# A nanobody against a Verrucomicrobiales plasmid stabilization protein

Target, a plasmid stabilization protein from Verrucomicrobiales: MSKDKLPFRLHPEADREAIAATKWITEDDPYQGSLFKDALTSAIRKAQEQWTIYRVFDGEYRKIRVGKFTYAIIFRVQNEEIQILAVMHLHRKPGYWKERSETWSE

Starting nanobody, numbered sequentially: QVQLQESGGGLVQPGGSLRLSCAASGSTISKYVVGWYRQAPGKQREPVAISLKSGRTQYAEPVKGRFTISRDNAQNKVYLQMNSLKPEDTAVYYCWLFSLKSGKESWGQGTQVTVSS

All complexes were modeled, so the binding outcomes are predictions rather than measurements.

## CDR2 beside target Asp4

Round 1 examined T28S/L52Y/S99N. Predicted binding was enhanced, and the variant became the baseline. In the binder, Tyr52 kept leucine's contact with target Asp4 and also reached target Thr52, while positions 28 and 99 made no lasting contact before or after. The larger ring may have helped, although binder Val33 left target Trp51 and binder Gln58 lost a hydrogen bond.

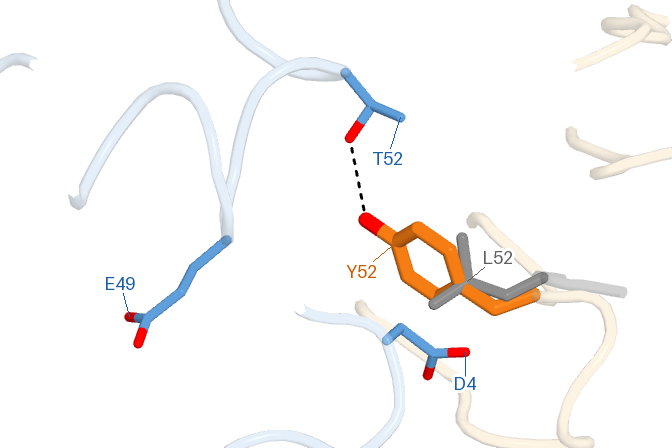
L52Y near target Asp4, Glu49 and Thr52, with the old side chain gray, the new orange and target residues blue. Dashes in these pictures mark polar contacts in a single prediction; some don't hold up in repeat predictions, and the text doesn't count them.

## The patch around target Trp51

For F98L/S102K in round 2, computed binding was much lower. Phe98 in CDR3 had rested against target Trp51 and Val77; the smaller leucine reached only Trp51. Lys102 lost serine's faint contact with target Gln78. The binder shifted and its Lys53 salt bridge to target Glu80 broke, suggesting that the ring had helped seat CDR3.

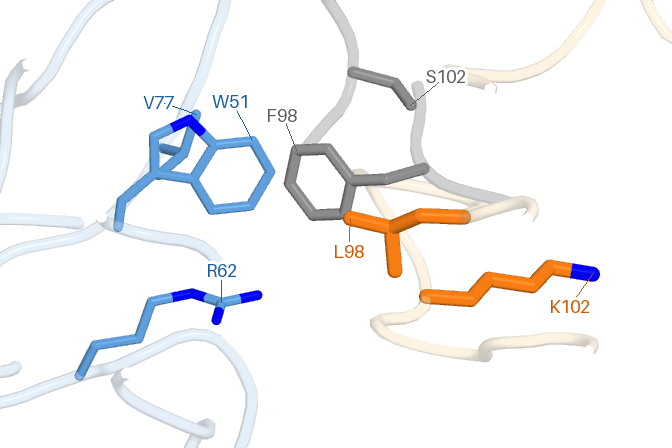
F98L/S102K with target Trp51, Arg62 and Val77.

Introduced in round 3, K53N/F98S/G103M severely compromised predicted affinity. No reliable complex emerged, so new contacts could not be read. The mutations removed the Phe98 ring and the charge facing target Glu80, and added bulk at Gly103 beside target Val77 and Gln78.

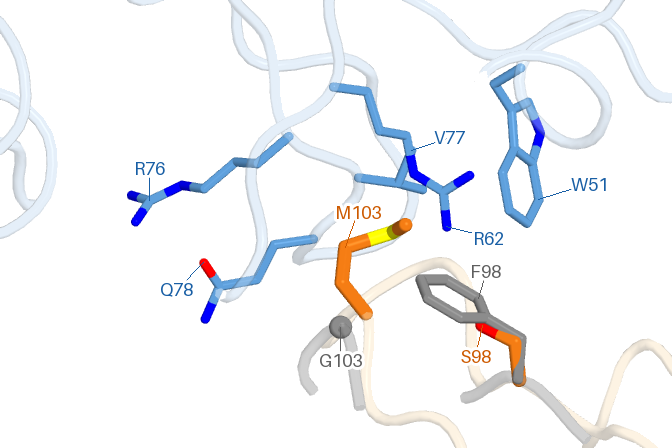
F98S/G103M overlaid on the baseline pose, near target Trp51, Val77 and Gln78.

The effect of I50S/F98W on modeled binding in round 4 was a large reduction. The binder's placement became uncertain. Serine removed the hydrophobic bulk that Ile50 had set against target Thr52, and tryptophan may have been too large for the space Phe98 filled.

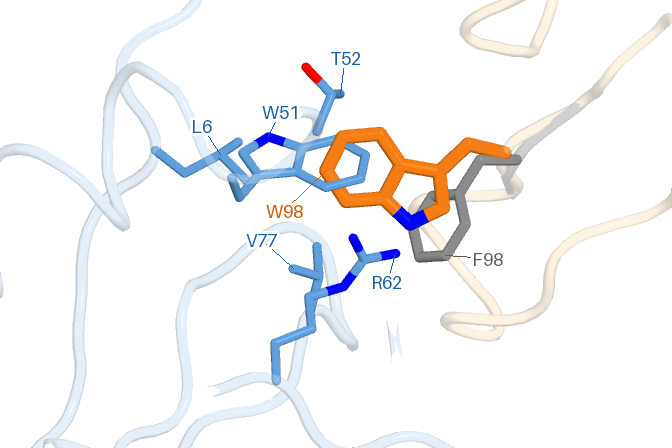
F98W overlaid on the baseline pose, near target Trp51 and Val77.

Under I50D/S54D/W96Y in round 5, predicted binding was far worse. No dependable pose was found. Aspartates replaced hydrophobic Ile50 and Ser54, a hydrogen-bond partner of target Asp4, inviting a burial penalty and charge repulsion. Tyr96 also offered target Trp51 a smaller ring.

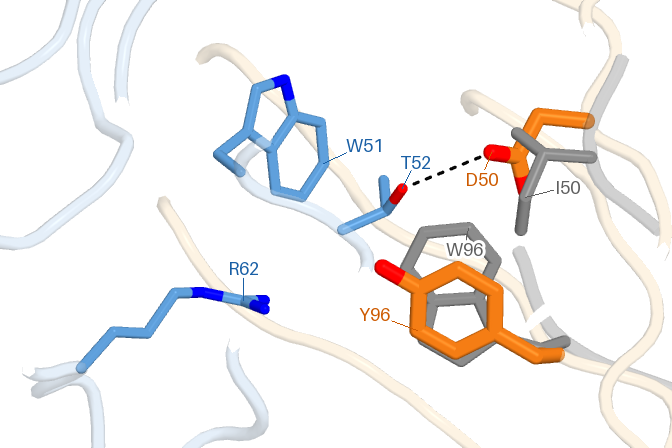
I50D/W96Y with target Trp51, Thr52 and Arg62.

Round 6 tested S54K/L100I/G103I. Expected binding was sharply diminished, and the arrangement was unresolved. Leu100 had lain against target Trp51 and Glu80, its backbone hydrogen-bonded to target Asn79 and Glu80. Branching near the backbone at 100 or 103 may have disturbed this pairing, and lysine replaced the Ser54 hydroxyl.

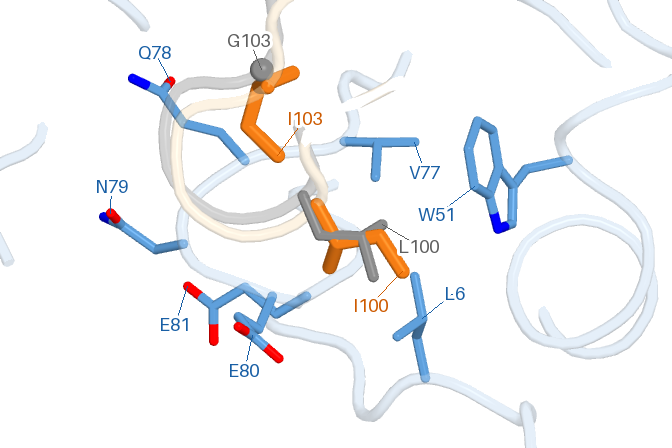
L100I/G103I overlaid on the baseline pose, near target Trp51 and Val77 to Glu81.

For Y52R/Q58R/F98L in round 7, predicted binding was much lower. The model could not place the binder with assurance. Long cations replaced Tyr52, against target Asp4 and Thr52, and Gln58, which had only grazed the target. Leucine again displaced Phe98, so the arginines could not be judged separately.

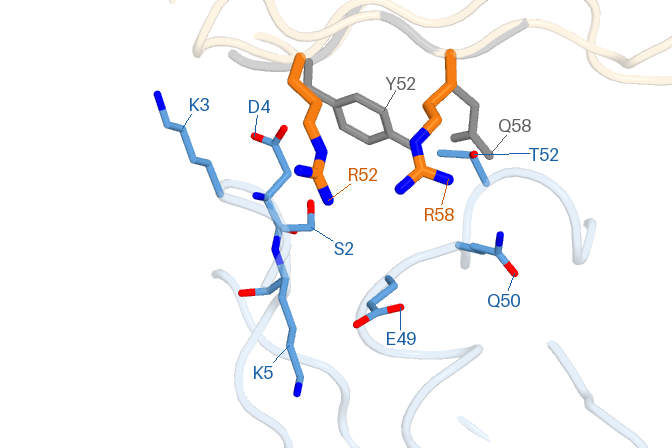
Y52R/Q58R overlaid on the baseline pose, near target Asp4, Glu49 and Thr52.

In round 8, Y52S/L100V/G103N gave a greatly compromised computed affinity, with no trustworthy pose. Smaller side chains at 52 and 100 presumably covered less of target Asp4 and Trp51, while asparagine may have restricted the loop at Gly103.

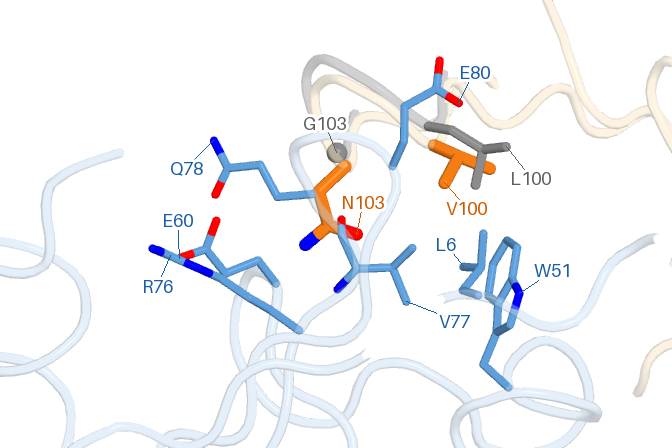
L100V/G103N overlaid on the baseline pose, near target Trp51, Val77 and Gln78.

## CDR2 and the target's N-terminus

The predicted effect of R56S/S102T in round 9 was an improvement, and both mutations entered the baseline. Arg56 in CDR2 had formed a salt bridge with target Asp4 and a hydrogen bond with target Ser2; serine simply hydrogen-bonded to Asp4. Thr102, like serine, only brushed target Gln78. The contacts did not explain the gain, though a short donor may have been less costly to immobilize.

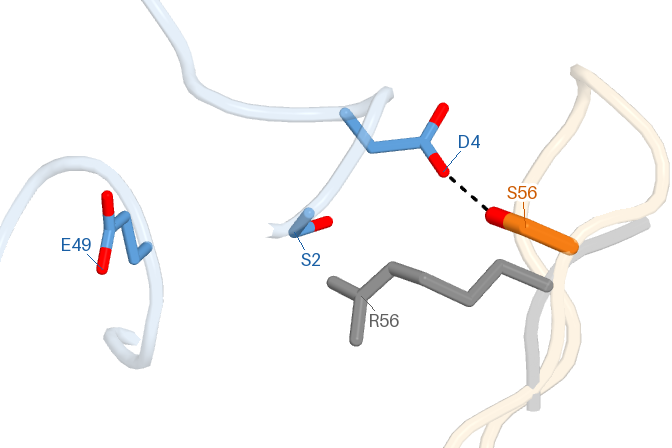
R56S with target Ser2, Asp4 and Glu49.

Under Y52R/S56A/G103A in round 10, modeled binding was far worse, and the binding geometry was uncertain. Ala56 lacked the hydroxyl that had bonded to target Asp4, and arginine replaced the ring beside that residue. Even the methyl added at 103 could have contributed.

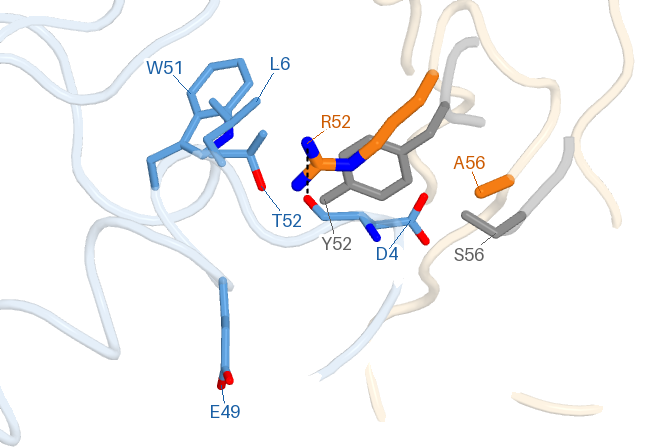
Y52R/S56A with target Asp4, Trp51 and Thr52.

Round 11 examined I50L/Y52E. Predicted binding was strongly diminished. Leu50 kept the contact with target Thr52 and added target Met1. Glu52 hydrogen-bonded to target Ser2 but put a negative charge beside Asp4, where tyrosine had nestled. Repulsion probably outweighed the new contacts.

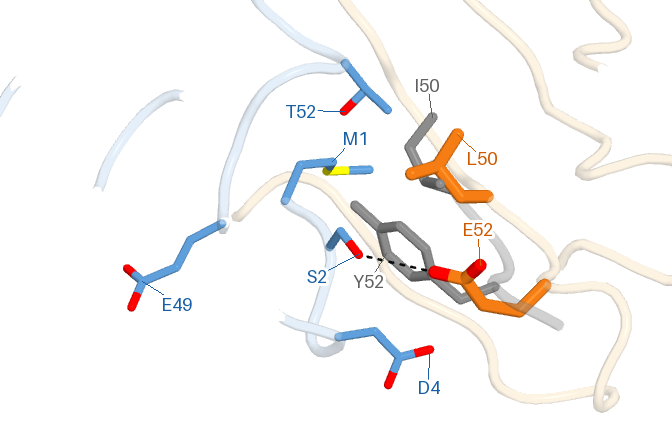
I50L/Y52E with target Met1, Ser2, Asp4 and Thr52.

For Y52N/Q58H/K101R in round 12, computed binding was much lower. Asn52 kept contact with target Asp4 and added a hydrogen bond, while His58 met target Met1. Arg101 retained lysine's backbone bond to target Asn79 and gained a salt bridge to target Glu80. These seemingly favorable contacts left the loss unexplained.

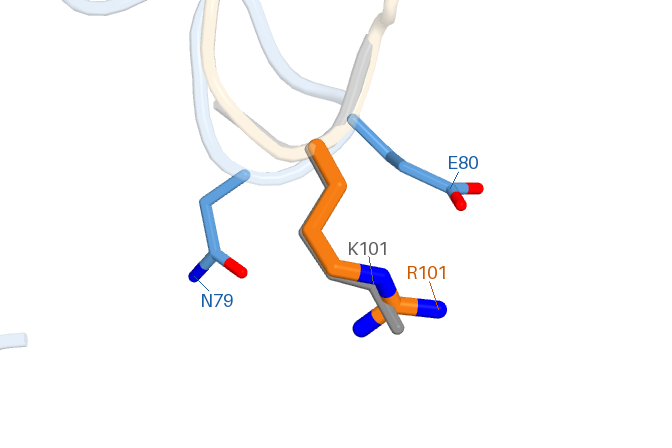
K101R with target Asn79 and Glu80.

Introduced in round 13, S56R/F98Y severely compromised expected affinity. Arg56 lost serine's bond to target Asp4. Tyr98 kept target Trp51 but exchanged Val77 for a hydrogen bond to target Arg62, and the binder shifted, pulling its Ile50 off target Thr52. Because earlier baselines had accommodated Arg56, the added hydroxyl at 98 was the likelier cause of the shift.

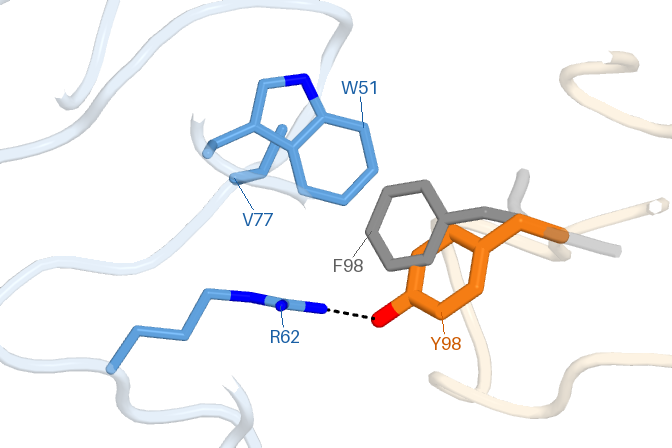
F98Y with target Trp51, Arg62 and Val77.

## CDR3 and the flanking contacts

The effect of K53L/L100V on predicted binding in round 14 was a reduction. Val100 preserved leucine's packing and backbone bonds and also touched target Val77. Leu53 lost lysine's by then faint contact with target Glu80. Removing a positive charge near that acid may have mattered, but the contacts offered no clear cause.

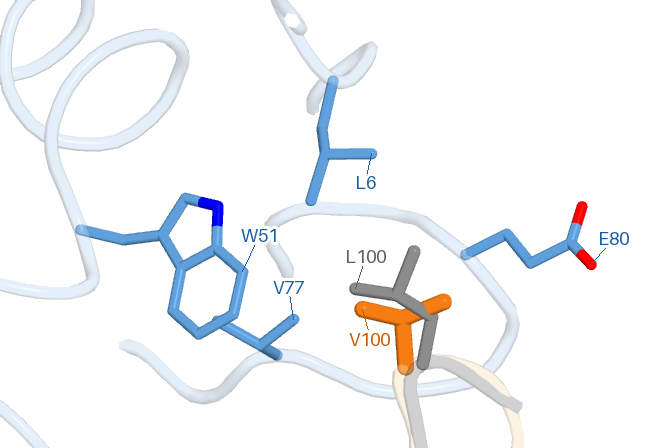
L100V with target Leu6, Trp51, Val77 and Glu80.

Under T102Q/E105R in round 15, modeled binding was far worse, with no credible pose. Both CDR3 positions had been peripheral, Thr102 near target Gln78 and Glu105 near target Val56 and Arg62. Arginine at 105 may have been repelled by Arg62.

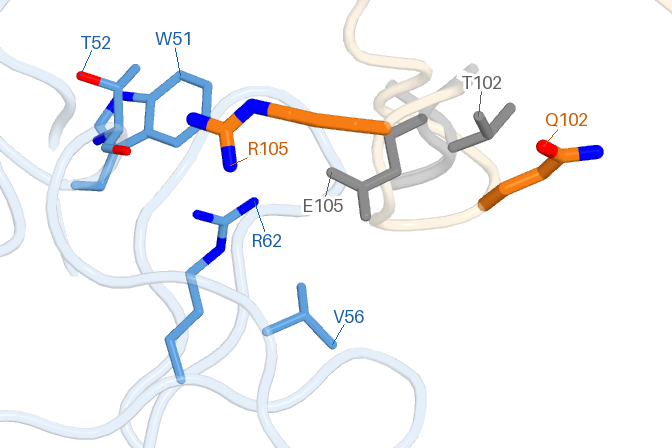
T102Q/E105R overlaid on the baseline pose, near target Val56 and Arg62.

Round 16 tested S54Q/L100K. Predicted binding was greatly diminished, and the complex was poorly defined. Glutamine may have been too long to reproduce the Ser54 bond to target Asp4. Lysine, despite nearby target Glu80, put a charge where leucine had covered target Trp51.

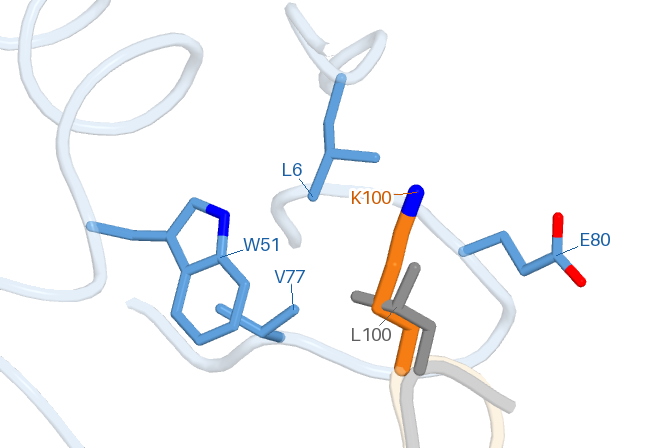
L100K overlaid on the baseline pose, near target Trp51, Val77 and Glu80.

For Y52H/L100F in round 17, computed binding was much lower, and no convincing pose appeared. Histidine offered target Asp4 a smaller polar ring, while phenylalanine may have crowded leucine's place between target Trp51 and Glu80.

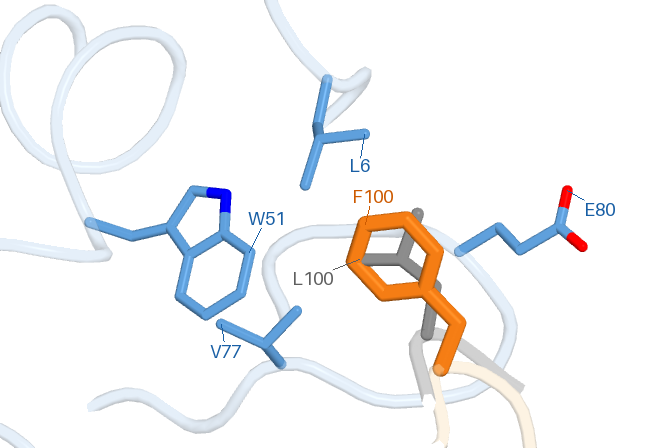
L100F with target Leu6, Trp51, Val77 and Glu80.

In round 18, Y52L/E105S improved predicted affinity and became the baseline. Leu52 lay against target Asp4 as tyrosine had. Ser105 hydrogen-bonded to target Glu60, including through the backbone, where a glutamate might have been repelled. Binder Val33 regained target Trp51, binder Glu46 met target Arg55, and binder Tyr37 switched its hydrogen bond from target Thr52 to Arg62. The new Glu60 bonds were a plausible source of the gain, though neither mutation was tested alone.

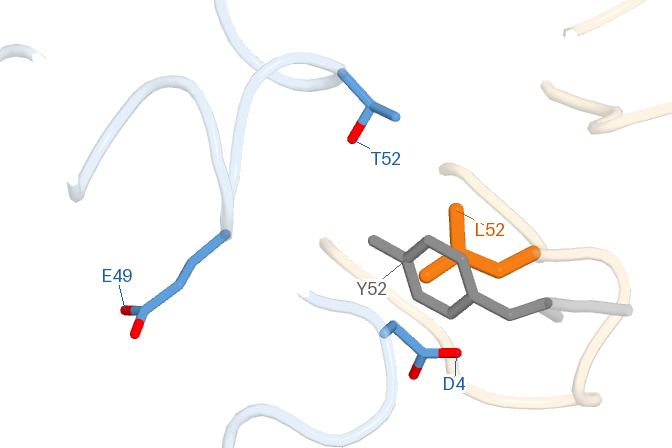
Y52L with target Asp4, Glu49 and Thr52.

## The interface as a whole

The best design carried T28S/R56S/S99N/S102T/E105S, with position 52 back to leucine. It had a confidently modeled interface and was predicted to bind far better than the start.

Its sequence: QVQLQESGGGLVQPGGSLRLSCAASGSSISKYVVGWYRQAPGKQREPVAISLKSGSTQYAEPVKGRFTISRDNAQNKVYLQMNSLKPEDTAVYYCWLFNLKTGKSSWGQGTQVTVSS

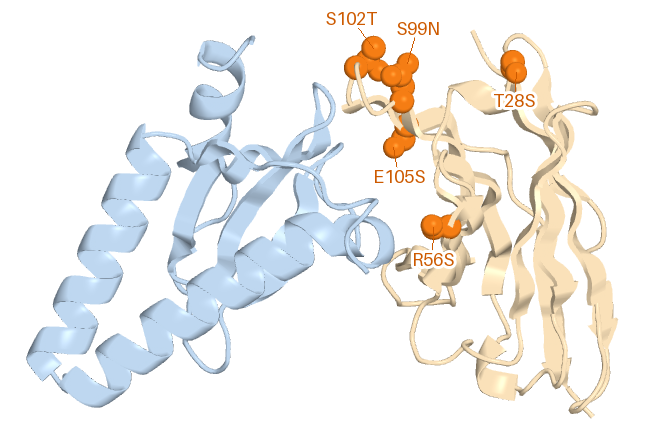
The final complex, target pale blue and binder pale orange, with side chains differing from the start as orange spheres.

The predictions favored a hydrophobic cluster of binder Val33, Trp96, Phe98 and Leu100 around target Trp51, with Phe98 also reaching Val77 and the binder backbone at 100 and 101 pairing with target Asn79 and Glu80. At target Asp4 they favored leucine or tyrosine at binder position 52 and short hydroxyl donors at 54 and 56. Binder Ile50 and Gln58 held target Thr52, Ser105 suited target Glu60, and framework Tyr37 and Glu46 engaged target Arg62 and Arg55.

The predictions disfavored replacing Phe98, Leu100, Ile50 or Gly103, and placing acids beside target Asp4, although mutations always came in combination and individual blame remained an inference. Added hydrogen bonds or salt bridges did not by themselves ensure better predicted binding.